User: The target is a dienelactone hydrolase domain-containing protein from Pseudoalteromonas.

Target sequence: MQYIVASDIFGKTAHLSHFTRQLQGASTMVDPYQGQLQAVMSEQQQYDVFMTKCGHDHYHKKLNIIVSRIAKPTTIIGFSAGGAAAWRSQAAVKNPLIKKLIAFYPNQVRHHLDLVANVQCEFIFAKQEAHFDVDPIATRLAQQANVTCQLVEHGHGFMNPLSKCFDSVAYQQYSKYLSVENNRLLITEFPTM

Starting minibinder: MKKKILKKFLKKVKKEFEKIMESKKAQKKTTKFAKKNFPDFKGMSDDELMSTLFFIAMVFLSQ

Reply: Every structure and outcome here rests on computational prediction, not measurement.

User: Compared with the starting binder, does swapping Met21 to Ile and Asp47 to Ala improve binding?

Reply: Yes, predicted binding improves, and this becomes the working design. Ile21 keeps methionine's contacts with target Val40, Met41, Ser42 and Leu162, while Ala47 only grazes target Gln38 and Ala39, where aspartate rested. Binder Val59 gains packing against target Gln172. A stiffer side chain at 21 or one less charge at 47 may help, but their effects can't be separated.

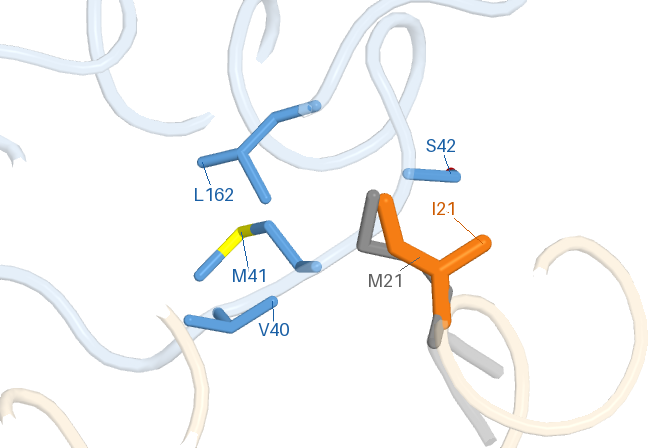
Met21 to Ile beside target Val40, Met41, Ser42 and Leu162, with the old side chain gray, the new orange and target residues blue. These views use one predicted model apiece and draw its polar contacts as dashes; only those that persist from model to model count as bonds in the text.

User: Are Phe17 to Met, Glu18 to Arg and Phe55 to Trp bad news for binding?

Reply: Yes, predicted binding suffers. Met17 keeps target Leu162 but loses Ser163, and Trp55 loses target Tyr171. Arg18 also brings a positive charge near target Lys164, which may repel it.

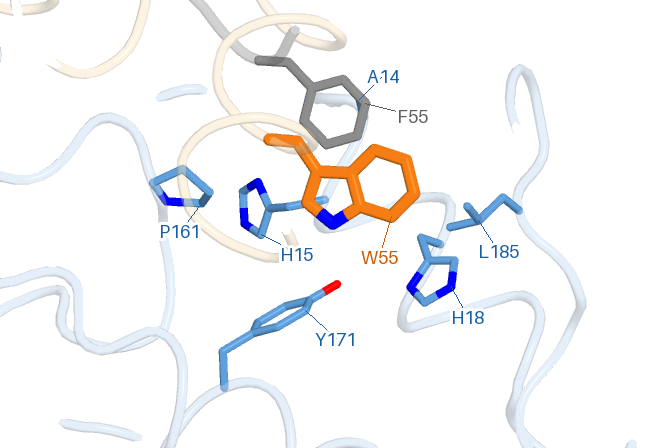
Phe55 to Trp among target Ala14, His15, His18 and Tyr171.

User: Can I make Glu22 to Asp, Gln27 to Phe and Gln63 to Asn without losing binding?

Reply: No, binding is expected to drop sharply, and the binder can't be placed reliably. Gln27 has the only substantial contacts of the three, including a hydrogen bond to the backbone of target Val40. Phenylalanine's side chain cannot make that bond, a plausible cause.

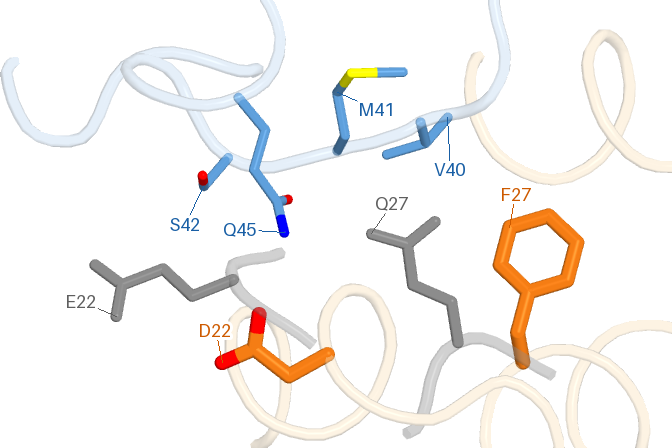
Gln27 to Phe and Glu22 to Asp near target Val40, Met41 and Ser42.

User: Suppose I swap Phe17 to Trp and Ile20 to Val. Is it a poorer binder?

Reply: No, it is predicted to be about as good, so the working design stays. Trp17 adds a hydrogen bond to the backbone of target Pro161 and reaches target Lys164, which forms a salt bridge with binder Glu18. Binder Ile21 loses target Ser42, and position 20 stays off the interface. Extra contacts don't guarantee a gain.

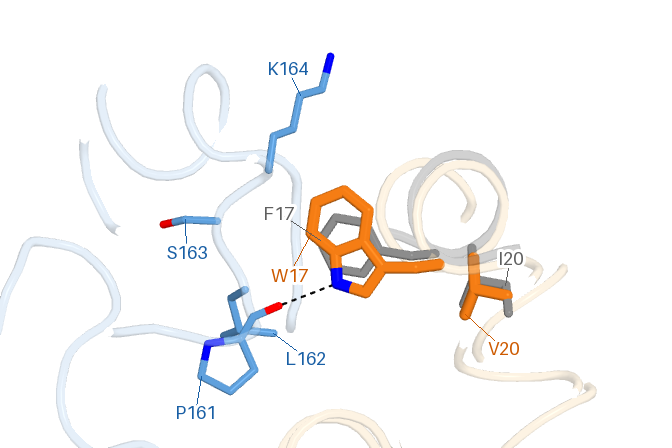
Phe17 to Trp and Ile20 to Val, with target Pro161 through Lys164.

User: Would Glu18 to Lys, Ile21 to Phe and Phe54 to Leu bind better or worse than the working design?

Reply: Far worse, by prediction. Phe21 touches the same residues as isoleucine, but both Leu54 and binder Phe17 lose target Leu162, and binder Met58 loses target Pro161. Redistributing bulk seems to spoil the hydrophobic fit around this target loop.

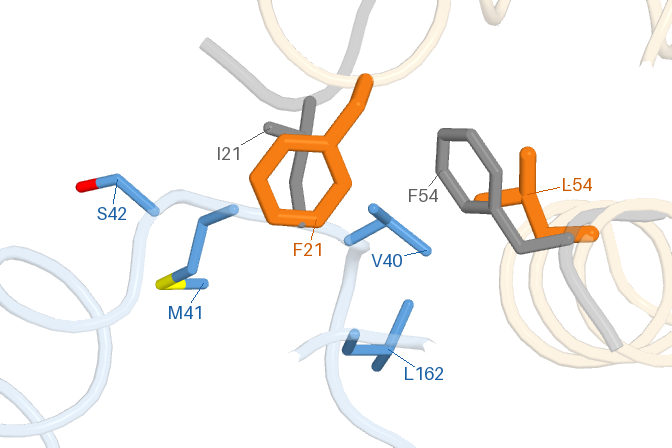
Ile21 to Phe and Phe54 to Leu near target Val40 and Leu162.

User: Will Glu48 to Ala, Met50 to Arg and Phe60 to Ser let the binder engage more strongly?

Reply: No, much less strongly as modelled. Ala48 hardly reaches target Leu37, and position 50 moves from target Val40 to Leu162. Binder Ile21 and Phe54 also lose Val40, suggesting that arginine's charge disturbs a nonpolar cluster. A new salt bridge from binder Glu22 to target Lys164 doesn't compensate.

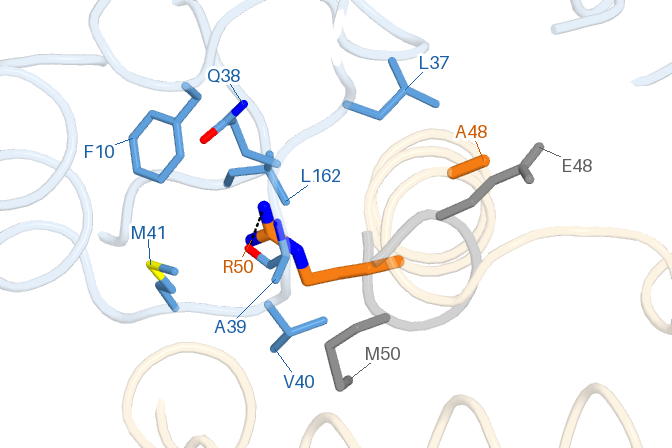
Met50 to Arg and Glu48 to Ala near target Leu37, Val40 and Leu162.

User: Against the working design, do Glu18 to Asp and Pro39 to Ser improve binding?

Reply: No, predicted binding is on a par, and neither swap is kept. Either acid at 18 merely brushes target Lys164, and position 39 sits in a binder loop without lasting target contact.

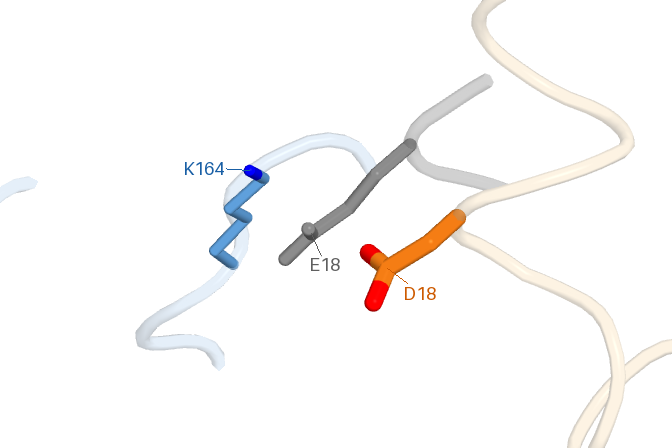
Glu18 to Asp beside target Lys164.

User: Is it bad news to swap Ile5 to Leu, Phe17 to Trp and Leu61 to Gly?

Reply: No, good news: predicted binding rises, and all three enter the working design. Tryptophan offers a ring NH that phenylalanine lacks, and Trp17 again bonds to the backbone of target Pro161 while lying against Leu162, Ser163 and Lys164. Positions 5 and 61 make no consistent target contact. Since Trp17 with Val20 was neutral, the contacts don't fully explain this gain.

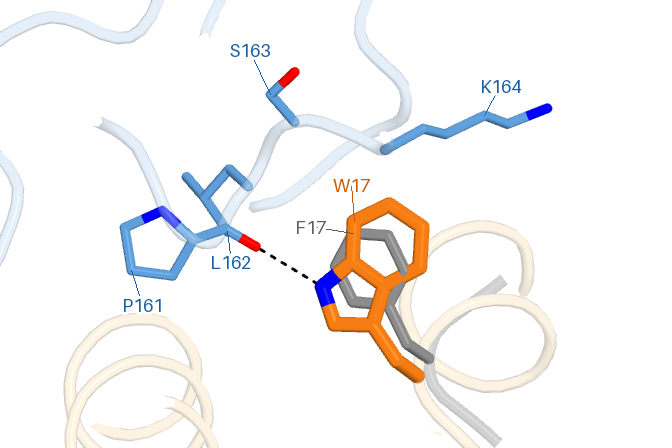
Phe17 to Trp beside target Pro161, Leu162, Ser163 and Lys164.

User: Can I order Ser51 to Ala, Met58 to Glu and Val59 to Tyr without worrying about binding?

Reply: No, computed binding falls steeply. Ala51 loses serine's hydrogen bond to the backbone of target Ala14, and Glu58 loses target Pro161. Tyr59 gives up target Phe166 and the bond from its own backbone to target Gln172. Charge and extra bulk probably suit this largely nonpolar patch poorly.

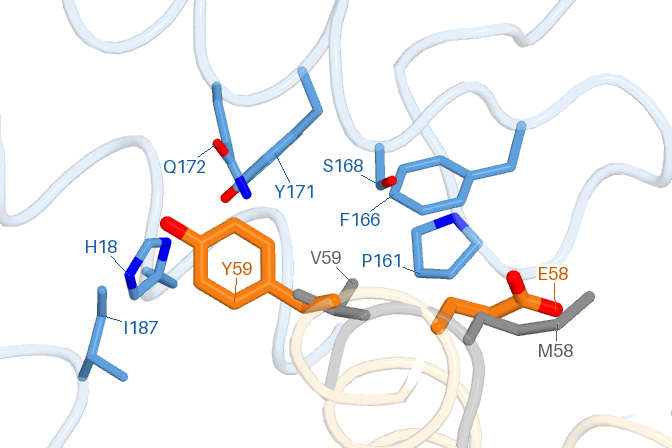
Val59 to Tyr and Met58 to Glu near target Pro161, Phe166, Tyr171 and Gln172.

User: Suppose the next round has Trp17 to Phe and Ser51 to Thr. Does the binder get poorer?

Reply: Yes, it is predicted to be poorer. Phe17 retains only target Leu162, losing the Pro161 bond. Thr51 rests against target Thr13 instead of bonding to Ala14. Either lost hydrogen bond could matter.

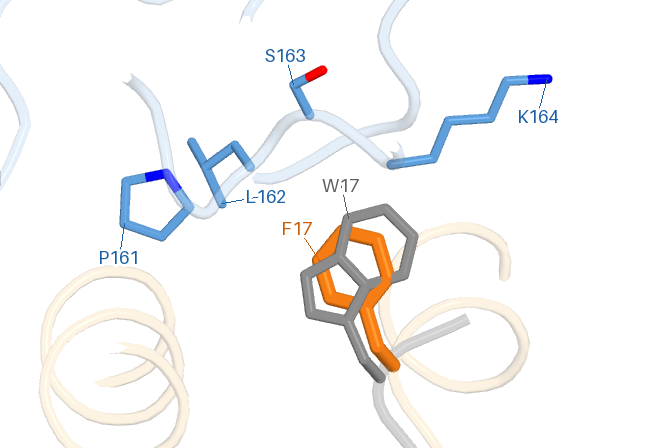
Trp17 to Phe beside target Pro161 through Lys164.

User: Is binding better or worse with Thr52 to His, Phe54 to Gln and Phe55 to Glu?

Reply: Much worse in the prediction, with no trustworthy bound arrangement. In the working design, Phe54 bridges target Val40 and Leu162, while Phe55 sits among target Ala14, His15, His18, Pro161 and Tyr171. Polar replacements probably strip the interface of its hydrophobic center.

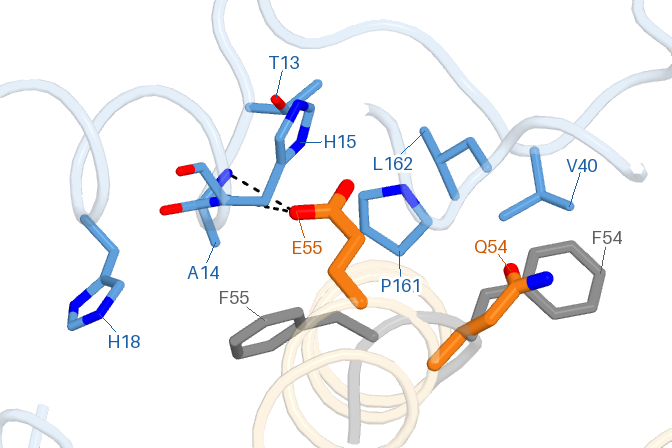
Phe55 to Glu and Phe54 to Gln near target Ala14, His15, Val40 and Leu162.

User: Will Val13 to Ile, Lys42 to Arg and Phe55 to Pro strengthen engagement?

Reply: No, modelled engagement is far weaker, and the binder's position is uncertain. Positions 13 and 42 lie off the interface, so suspicion falls on proline, which removes the aromatic ring and tends to break helices.

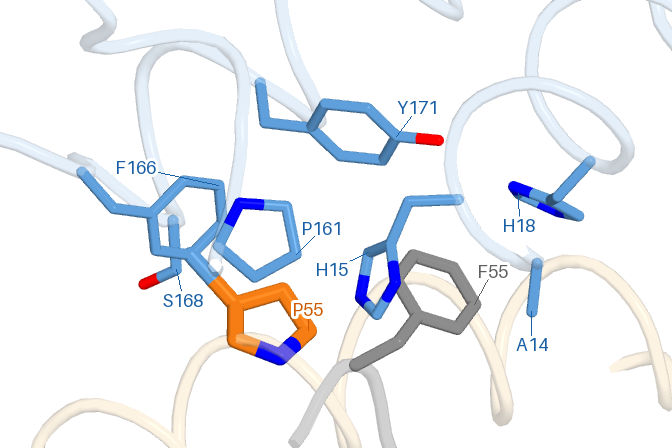
Phe55 to Pro among target Ala14, His15, His18 and Tyr171.

User: Do Trp17 to Phe, Glu18 to Asp and Ala47 to Asp improve on the working design?

Reply: No, predicted binding declines. Phe17 loses the bond to target Pro161, Asp18 loses the salt bridge to target Lys164, and binder Ile21 slips off target Leu162. Asp47 meets target Ala39, apparently too little to offset these losses.

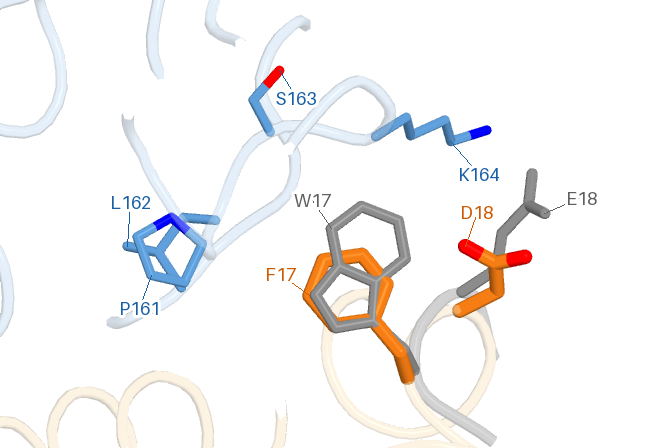
Trp17 to Phe and Glu18 to Asp beside target Pro161 through Lys164.

User: Do Gln27 to Met, Phe55 to Leu and Val59 to Arg spell trouble?

Reply: Yes, computed binding suffers badly, and no dependable complex emerges. Methionine can't replace glutamine's hydrogen bond to target Val40, leucine lacks Phe55's flat ring, and arginine adds a long, charged chain where valine meets target Phe166 and Tyr171. Any of these could contribute.

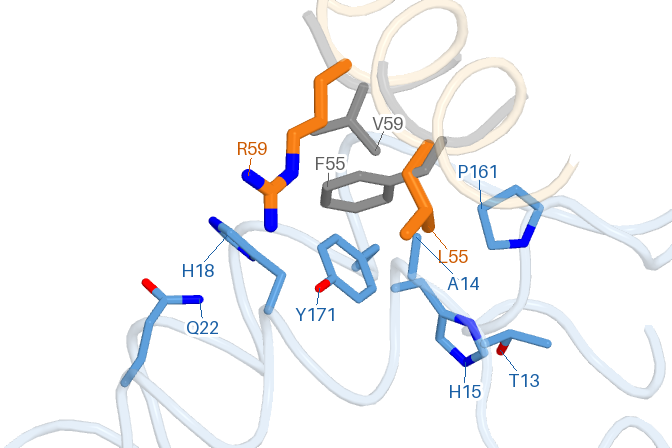
Phe55 to Leu and Val59 to Arg, laid onto the earlier design's pose, near target His15, His18 and Tyr171.

User: Can I use Ser51 to Thr, Phe55 to Leu and Phe60 to Trp without sacrificing binding?

Reply: No, a large drop is predicted, even though Thr51 keeps the bond to target Ala14 and Leu55 keeps phenylalanine's partners. Trp60 now meets target Ile187, and other new contacts involve target Phe190 and Pro191. Meanwhile binder Glu48, Phe54 and Met58 lose target Leu37, Val40 and Pro161, respectively. The binder appears to shift toward the target's C-terminal tail at the expense of its original fit.

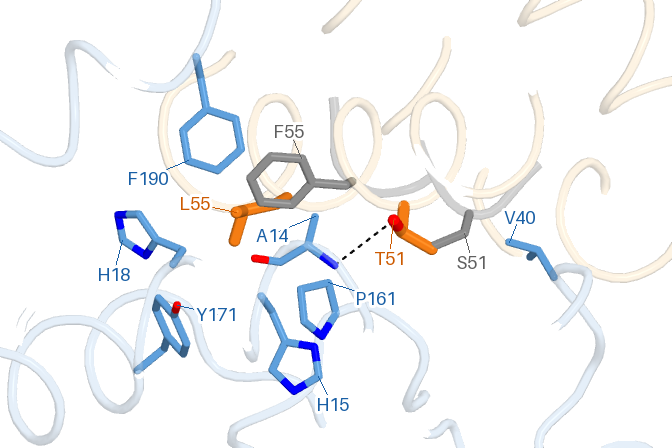
Phe55 to Leu and Ser51 to Thr near target Ala14, His18, Tyr171 and Phe190.

User: Suppose Glu18 to Asp, Phe54 to Trp and Phe55 to Gly are present. Is the binder poorer?

Reply: Yes, far poorer by prediction, with no reliable placement. Glycine leaves Phe55's space empty and can loosen the helix, while tryptophan may crowd the gap between target Val40 and Leu162. Asp18 is less suspect, having appeared in a neutral round.

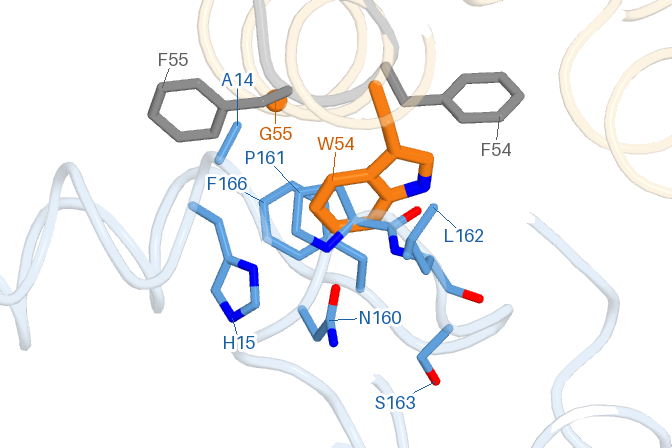
Phe54 to Trp and Phe55 to Gly, laid onto the earlier design's pose, near target Ala14, His15, Pro161 and Leu162.

User: Would Phe9 to Leu, Glu18 to Asp and Ile20 to Val bind better or worse?

Reply: Better, by prediction, and this becomes the working design. The contacts don't explain why: none of the new side chains, all in the first helix, consistently touches the target, and binder Phe55 loses target Pro161. The salt bridge to target Lys164 also disappears, so it seems dispensable.

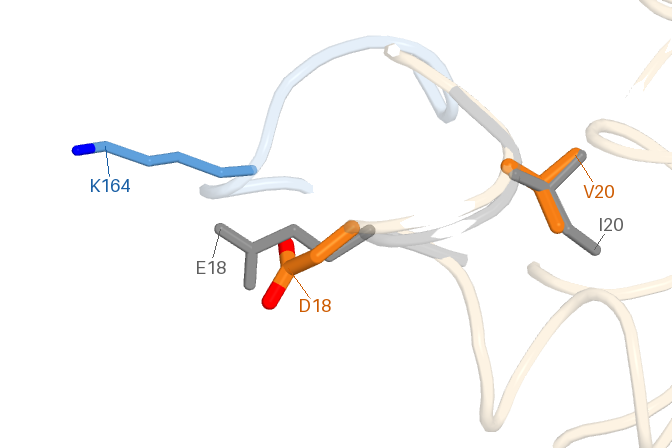
Glu18 to Asp and Ile20 to Val, with target Lys164.

User: Will Gln27 to Tyr, Ser51 to His and Phe54 to Met make the binder hold on more strongly?

Reply: No, much less strongly in the prediction. Tyr27 loses the hydrogen bond to target Val40, His51 bonds to target Gln38 instead of Ala14, and Met54 trades target Val40 for Pro161. Binder Trp17 also loses its Pro161 bond, suggesting that the disruption spreads beyond the swaps.

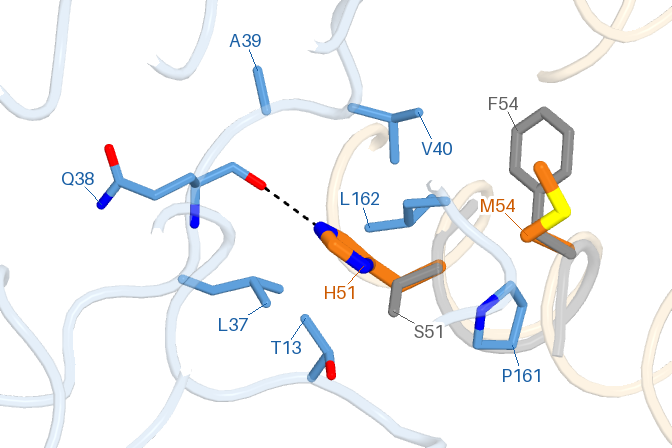
Ser51 to His and Phe54 to Met near target Gln38, Val40, Pro161 and Leu162.

User: Which design is best overall?

Reply: The current working design, which is predicted to bind far better than the start and has a confidently modelled interface. It carries Ile5 to Leu, Phe9 to Leu, Phe17 to Trp, Glu18 to Asp, Ile20 to Val, Met21 to Ile, Asp47 to Ala and Leu61 to Gly.

Final sequence: MKKKLLKKLLKKVKKEWDKVIESKKAQKKTTKFAKKNFPDFKGMSDAELMSTLFFIAMVFGSQ

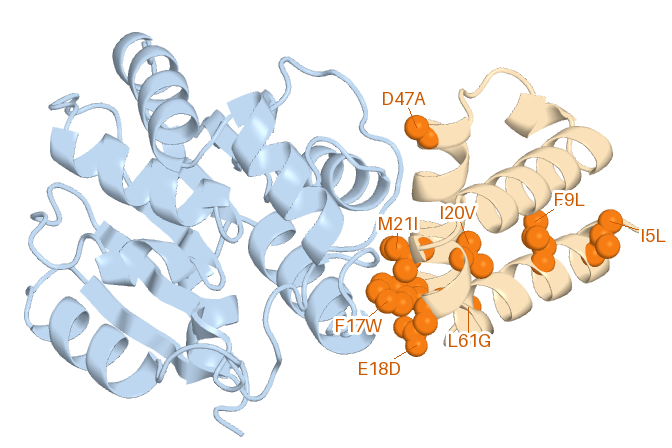
The final complex, with the target pale blue, the binder pale orange and side chains that differ from the start as orange spheres.

User: What does this target want from a binder?

Reply: The predictions favor closely fitted nonpolar side chains. Binder Ile21 and Phe54 span target Val40 and Leu162, and binder Met50 adds cover on Val40. Binder Phe55 sits against target Ala14, His15, His18 and Tyr171, while binder Met58 and Val59 share target Phe166. At the edge, binder Glu48 leans on target Leu37.

They also favor hydrogen bonds from binder Trp17, Gln27 and Ser51 to the target backbone at Pro161, Val40 and Ala14, respectively.

They argue against charge at binder positions 50, 55, 58 and 59, and against replacing Gln27, Ser51, Phe54 or Phe55, even with similar residues. Because the swaps come in groups, these preferences are inferences. Every predicted gain leaves those central residues intact and changes only the first helix or the ends of the third.